# A minibinder on the helical face of ribonuclease VapC

The binder covered a largely helical surface of ribonuclease VapC from Alphaproteobacteria. One side of the site was a single long helix, and the other was formed by shorter helices and their neighboring loops. Against it, a 71-residue minibinder presented mainly its first strand and second helix.

Target sequence: MAPPFRRPKLRPASDLGSARAGRLAAPRSRPDARRRVLSFLVDTNVISALAPARAERPEILLTWLERNSEKLFLSVVTSAEIRAGIAKARREGAHRKAENLASWWGAVEHLYGARILTFDLQAAKLAGEMADRARGSGHAPGFADIAIAATAAAHGHTLLTRNVRHFAPIYDQVIDPFERTPD

Starting binder sequence: MSEEIIEAAKKLTERYKKENNYDDDPDNYIFIRFYNEDGSEEYVIPIPKKIDRKFRAAFLLLLFELAFYVQ

In silico complex, binder last:
């Protein structure tokens, strides 16, 4: 089941991959040994897809997540989406669901702490460039997706998401970890 | 609700407490509380407020597994 917290988006797909600060040389550069630290921003739909009852969960992905837990980050946009769902559940009278979600998300916020990345001025500058580039290719990604991608780009994170196509027009370091684990 | 996941969470917290000499003061824990569908049972899982790097991954994966039960 898709997370109830996602905003609707009008989004044609695109595979433009040159969003990184406008540098032309970046993807073909040899990795610097000191850049061995790959780090990841995890989109909400990856979290949702790990639920045990929904599908077979690949043991390779679970092992990879455990080994790489110190490299995993979240976005404040994810927190906003989860909190909006909690508020919706309360308004609709689903108080037990709201309590469950609030308790769970509170623990996530505590454990991640500063690893829940803000959408700051550096990310905002990148977001403007991403939005313009997507528009130039005939796409109109929603602001939540732009903010997530810009946050990832500002920190050099690879974005983990089930919706690679949604991000193709705005960010090129995107992986669906259920299809393949990152390097 | 899976009893396996709840038991695994309790075991992970007990292992963390033993390996790190983490005290039992409730103020040093976050408690995840959730209910089954009809509200007849409450499950309470203690999560240490301070988790060292060695255990952070295990608790993170546990929290992801619990996401199903809170939706």
């Amino acid at each position: 089941m898709a997370p109830p917290f996602r905003r609707p988006k009008l989004r044609p797909a695109s595979d433009l991959g040159s969003a990184r600060a406008g540098r032309l040389a970046a993807p073909r550069s040899r990795p610097d040994a000191r850049r061995r630290v790959l780090s990841f921003l995890v989109d909400t739909n990856v979290i949702s897809a790990l639920a045990p009852a929904r599908a077979e969960r690949p043991e390779i992905l679970l092992t990879w997540l455990e080994r790489n837990s110190e490299k995993l980050f979240l976005s404040v946009v994810t927190s906003a989406e989860i909190r909006a769902g909690i508020a919706k559940a309360r308004r609709e009278g689903a108080h037990r669901k709201a309590e469950n979600l609030a308790s769970w998300w509170g623990a996530v916020e505590h454990l991640y702490g500063a690893r829940i990345l803000t959408f700051d001025l550096q990310a905002a500058k990148l977001a403007g460039e991403m939005a313009d580039r997507a528009r130039g290719s005939g796409h109109a990604p929603g602001f939540a997706d732009i903010a997530i991608a810009a946050t990832a780009a500002a920190h050099g994170h690879t974005l983990l998401t089930r919706n690679v196509r949604h991000f193709a027009p705005i960010y090129d370091q995107v992986i669906d970890p259920f299809e393949r684990t990152p390097d | 609700m899976s009893e396996e996941i709840i038991e695994a969470a309790k075991k992970l917290t007990e292992r963390y407490k033993k390996e790190n000499n983490y005290d039992d003061d409730p103020d040093n824990y976050i408690f995840i509380r959730f209910y089954n569908e009809d509200g007849s049972e409450e499950y309470v899982i203690p999560i240490p407020k301070k988790i060292d790097r060695k255990f952070r991954a295990a608790f993170l994966l546990l929290l992801f597994e619990l996401a199903f039960y809170v939706q």

All structures here were computed rather than measured, so every effect on binding should be read as a prediction. Each design was made from the running best and compared with it, and substitutions always refer to the binder.

## Helix 2 and strand 1

The first design carried F68Y, near the end of helix 2, where the phenylalanine lay against the target's A51, P52 and A53. The substitution was predicted to be roughly binding-neutral, and the starting design remained the running best. The tyrosine kept A51 and P52 but no longer reached A53. Both side chains offer a flat aromatic ring, which probably supplied most of what this spot needed.

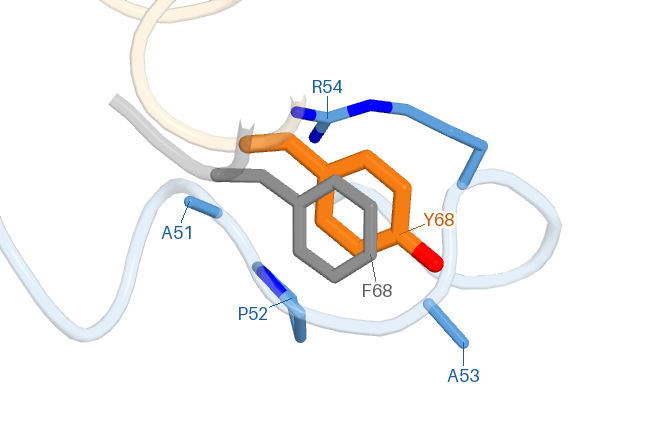
F68Y beside the target's A51, P52, A53 and R54, with the old side chain in gray, the new one in orange and target residues in blue. Throughout, dashed lines are the polar contacts of just the one model drawn; only those that persist from model to model count as bonds in the text.

F34I changed a strand 1 residue that rested on the target's N100. It appeared beneficial to binding in the model and became the running best. The isoleucine only grazed N100, so the contacts did not explain the gain. One possibility is that a β-branched side chain, which generally suits strands, steadied this part of the binder.

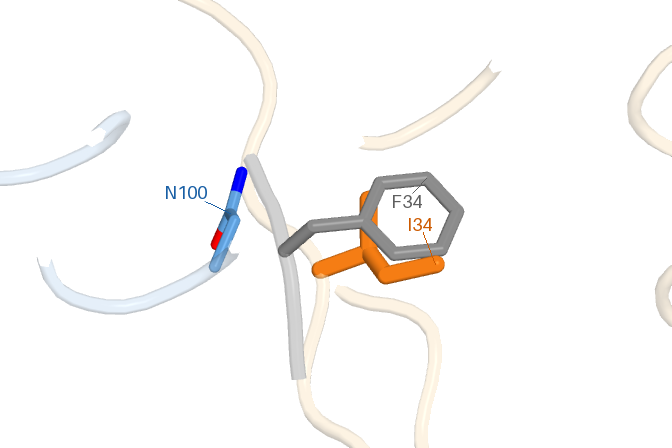
F34I next to the target's N100.

Earlier in the same strand, I30L replaced an isoleucine that touched the target's A107 and H110. Owing to this substitution, the predicted complex strengthened, and it was carried forward with F34I. The leucine kept both partners, while contacts changed farther along. The binder's R33 and Y35 engaged the target's E99, by packing and by a hydrogen bond respectively, and the backbone of its G39 bonded to the target's R96. A backbone hydrogen bond from its F31 to the target's S103 disappeared. The differently branched side chain may have let the strand settle better along the long helix.

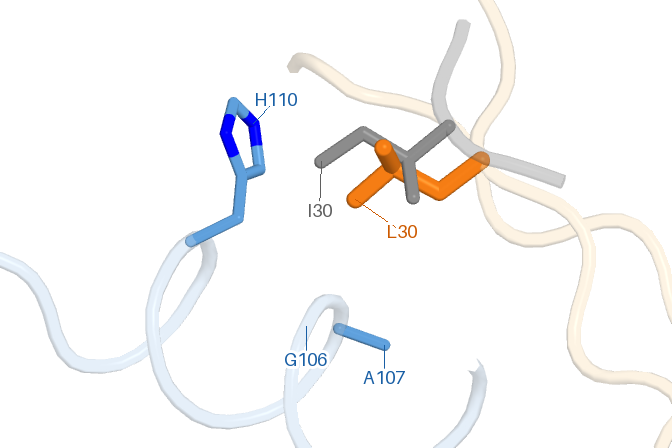
I30L with the target's G106, A107 and H110.

## Strand 2, the adjoining loop and the face of helix 2

P48A/K49G altered the end of strand 2 and the loop after it. The proline had only brushed the target's L111, whereas the lysine lay against the target's H110 and hydrogen-bonded to it through the backbone. Upon this pair of substitutions, the complex was predicted to form far less readily, and the design was dropped. The binder could not be placed reliably. Removing a proline and adding a glycine both loosen a backbone, which may have unsettled the loop, but neither was tested alone.

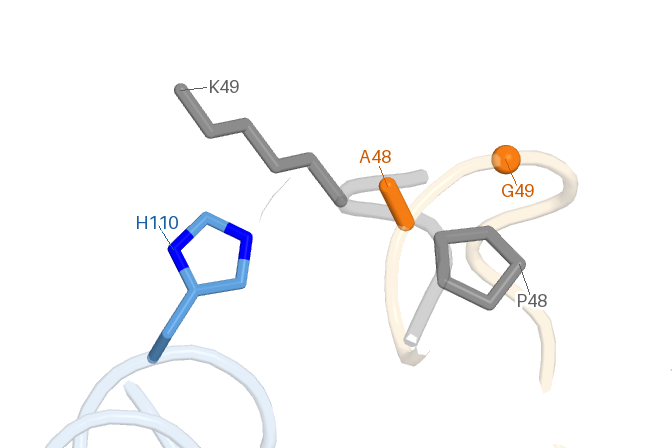
P48A/K49G near the target's H110, with the variant overlaid on the earlier design's pose.

In helix 2, E65D/A67G shortened a glutamate that touched the target's L62 and trimmed an alanine seated against the target's I47 and W104. The pair was a large predicted loss for binding and was not kept. The binder shifted: its D65 formed a salt bridge with the target's R57, but its G67 hardly met W104. Its I32 reached the target's S103, while the E99 and R96 contacts that had arrived with I30L vanished. Both new residues favor helices less than the old ones, so either could have contributed. The new salt bridge evidently did not compensate.

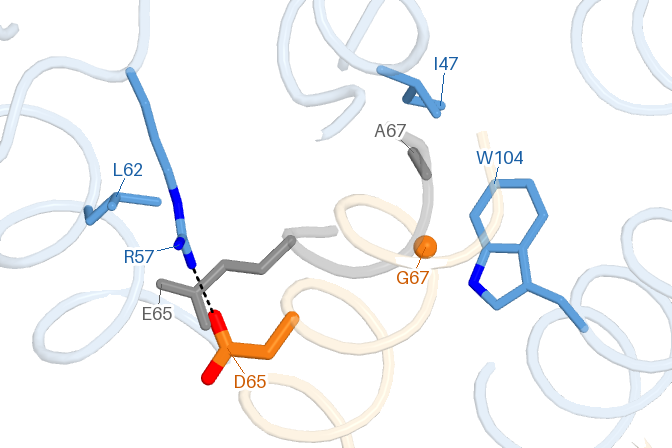
E65D/A67G among the target's I47, R57, L62 and W104.

F64Y added a hydroxyl to a helix 2 ring surrounded by the target's I47, L50, L72 and Y112. It appeared severely detrimental to predicted binding, and the running best stood. No dependable pose emerged. With the binder seated as it then was, this greasy pocket may have offered the hydroxyl neither room nor a well-placed partner.

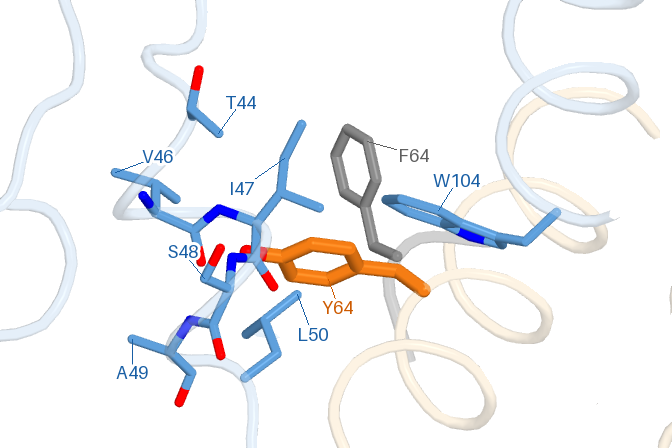
F64Y overlaid on the earlier design's pose, with the target's T44, V46, I47, S48, A49, L50 and W104.

V70I enlarged a valine at the end of helix 2 that contacted the target's N100, L101 and W104. With this substitution the modeled complex weakened, so valine stayed. The isoleucine touched the same residues, but the binder's R33 and Y35 lost the target's E99, and its G39 lost the bond to R96. The extra carbon may have nudged the neighboring strand away from the target.

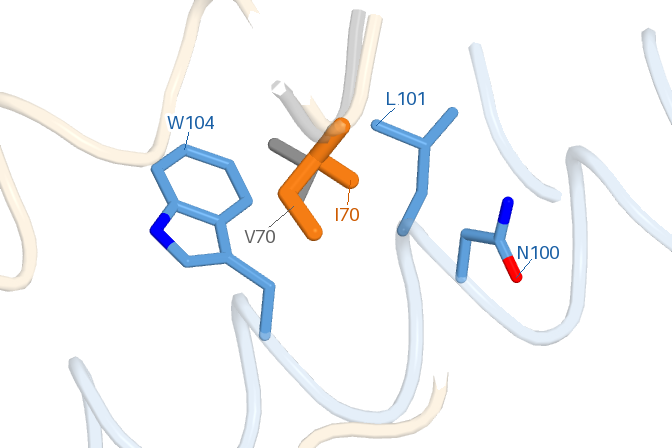
V70I against the target's N100, L101 and W104.

A67R/Q71E replaced the alanine facing the target's I47 and W104, along with the terminal glutamine, which made only glancing contact with the target's K97. After these substitutions, the complex formed much less readily in the prediction, and both were discarded. The model gave no trustworthy placement. Arginine probably fitted poorly in a nonpolar space that had held a methyl group, although the glutamate's share could not be separated.

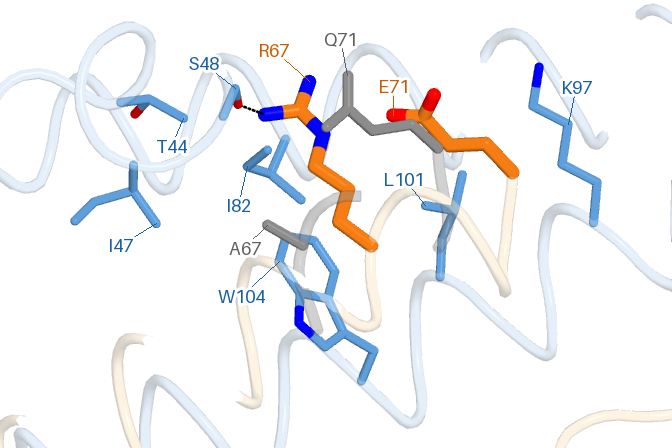
A67R/Q71E with the target's T44, I47, S48, I82, K97, L101 and W104.

In the loop before helix 2, I51Y changed an isoleucine that leaned on the target's L111. This was a major loss for computed binding, leaving the running best unchanged. The variant had no reliable pose from which to read contacts. A compact aliphatic side chain pairs well with leucine, and the longer, rigid tyrosine may have crowded the spot or distorted the loop.

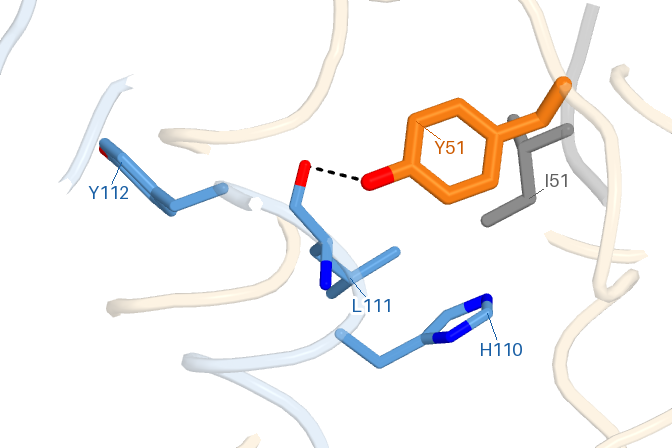
I51Y beside the target's H110, L111 and Y112.

## The C-terminal region and strand 2

F64Y/Q71L combined substitutions at the phenylalanine in the target's I47, L50, L72 and Y112 pocket and at the glutamine skimming its K97. Together they appeared beneficial to predicted binding and joined F34I and I30L in the running best. The binder moved into a new pose, with its L71 nestled against the target's S48, A51, L101 and W104. Its Y64 now lay on the target's L50 and L65 and hydrogen-bonded to Y112, and its R56 bonded to the backbone of the target's S69 and L111.

F64Y alone had fared very badly in the same background, so adding Q71L made the difference. The leucine plausibly anchored a pose in which the tyrosine hydroxyl could find a partner. Q71L was never tried alone, so whether the tyrosine helped or was merely tolerated remained open.

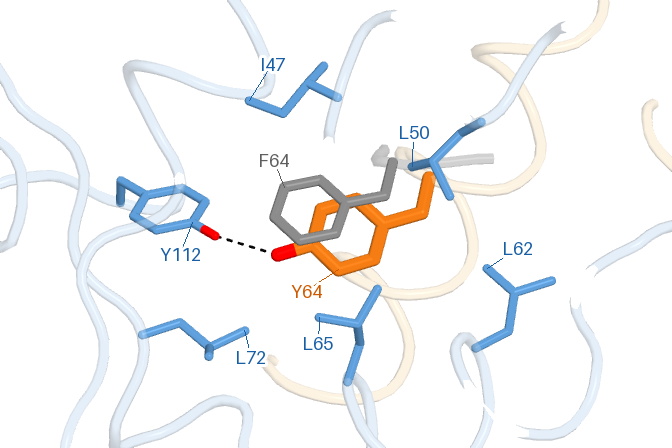
F64Y, from the F64Y/Q71L design, among the target's I47, L50, L62, L65, L72 and Y112.

On strand 2, E42L replaced a glutamate that sat close to the target's E99, another negative charge. Owing to E42L, the computed complex strengthened, and this design became the running best. The leucine made no lasting target contact, and the hydrogen bond from the binder's Y35 to E99 was lost. The gain therefore probably came from relieving charge repulsion, or from steadying the binder's own strand.

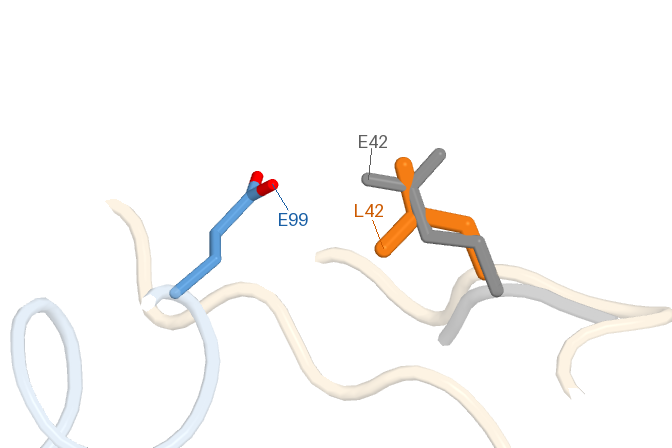
E42L near the target's E99.

## The end of strand 1 and the end of helix 2

R33F/Y35D changed two strand 1 residues. The arginine lay on the target's E99 with a backbone hydrogen bond to S103, and the tyrosine covered the target's R96 and E99 with a backbone hydrogen bond to N100. Upon the double substitution, the complex was expected to form far less readily, and the design was set aside. No credible pose was found. The pair removed a positive charge and added a negative one near E99, and also took away the ring covering R96, but this design could not apportion the blame.

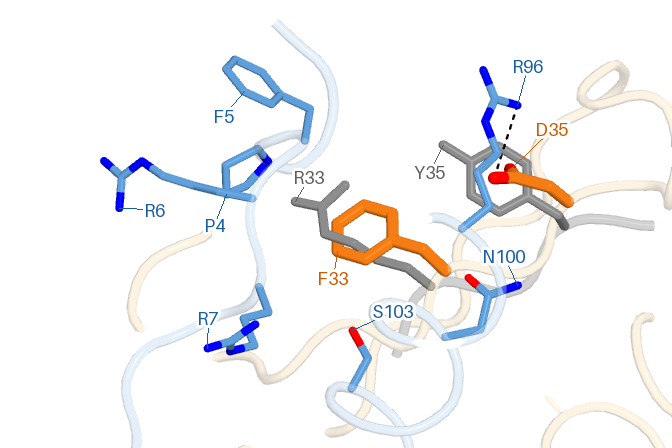
R33F/Y35D with the target's P4, F5, R6, R7, R96, N100 and S103.

R33F was then made alone, replacing the arginine that contacted the target's E99 and S103. It was a predicted loss for binding, though a milder one than the pair, and arginine was retained. The phenylalanine preserved both contacts, while the binder's Y35 and Y64 gained packing against the target's N100 and Y112, respectively. The contacts thus did not account for the decline, but losing a positive charge beside E99 was a reasonable explanation.

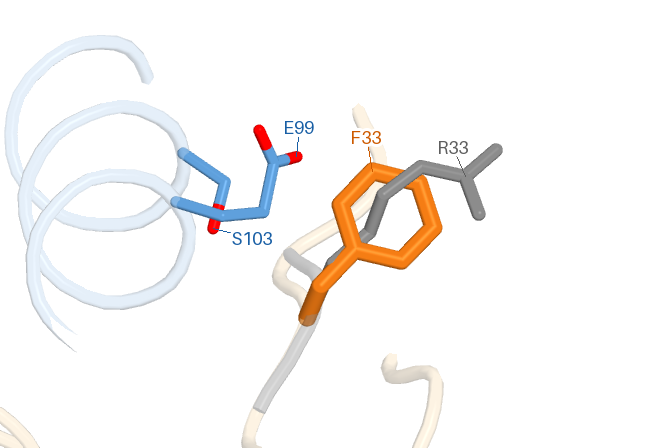
R33F beside the target's E99 and S103.

F68P replaced the helix 2 ring that, in the running best, lay among the target's L50, R57, P58 and L62. It appeared highly detrimental to binding in the model and was not adopted. The proline held no steady contact, and the binder shifted. Its A67 left the target's W104, and its R56 lost the bond to the target's S69 while gaining packing on L111. Unlike the tyrosine tolerated here earlier, proline lacks an aromatic face and disrupts helical hydrogen bonding, and both probably mattered.

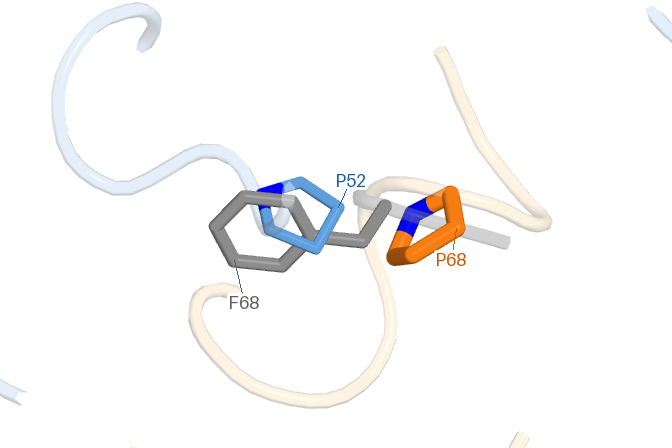
F68P near the target's P52, with the earlier binder overlaid on the new pose.

Y35D, also made alone, replaced the strand 1 tyrosine that rested on the target's R96 and E99 and bonded to N100 through its backbone. With this substitution the predicted complex weakened sharply, and tyrosine stayed. The aspartate kept only the backbone bond, and the pose moved. The binder's L63 and L71 lost the target's L111 and A51, respectively. In exchange, its I47 and R56 reached L111, and its Y64 reached the target's I47. A short acid probably could not replace the ring's broad packing and may have been repelled by E99. This substitution alone was enough to produce a loss as large in kind as that of R33F/Y35D.

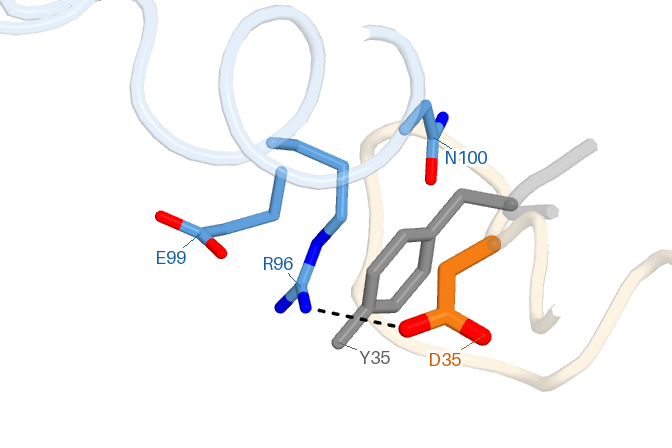
Y35D with the target's R96, E99 and N100.

## The interface as a whole

The best design overall carried I30L/F34I/E42L/F64Y/Q71L. It was predicted to bind far better than the starting design, with a confidently modeled interface.

Final binder sequence: MSEEIIEAAKKLTERYKKENNYDDDPDNYLFIRIYNEDGSELYVIPIPKKIDRKFRAAFLLLLYELAFYVL

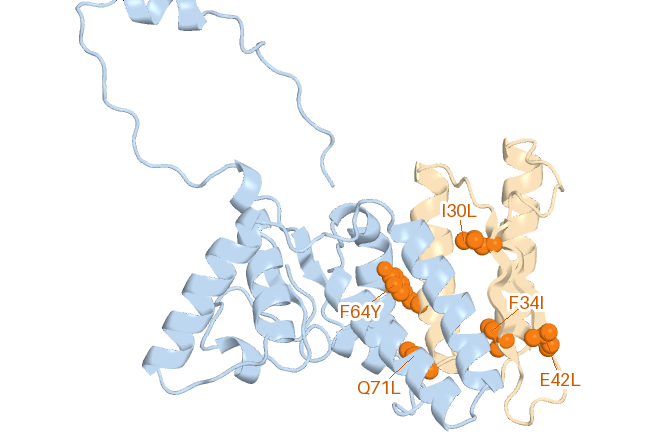
The whole final complex, with the target in pale blue, the binder in pale orange and the side chains that differ from the start as orange spheres.

The predictions favored a nonpolar helix 2 face against the target's L50, L101, W104, L111 and Y112. On the binder, that meant a small alanine at 67, an aromatic ring at 68, valine rather than isoleucine at 70, and leucine at 71. Tyrosine at 64 was favored only in the company of that leucine. The binder's L60, L61 and L63 completed this face but were never varied.

Along the target's long helix, the predictions favored leucine at binder position 30, isoleucine at 34, arginine at 33 and tyrosine at 35, with the backbones of the last two bonded to the target's S103 and N100. They also favored an uncharged leucine at 42 and a compact isoleucine at 51. They disfavored acidic side chains near the target's E99, tyrosine at binder position 51 and proline at 68. On the less certain evidence of paired substitutions, they also argued against loosening the binder's backbone at 48 and 49, or placing glycine or arginine at 67.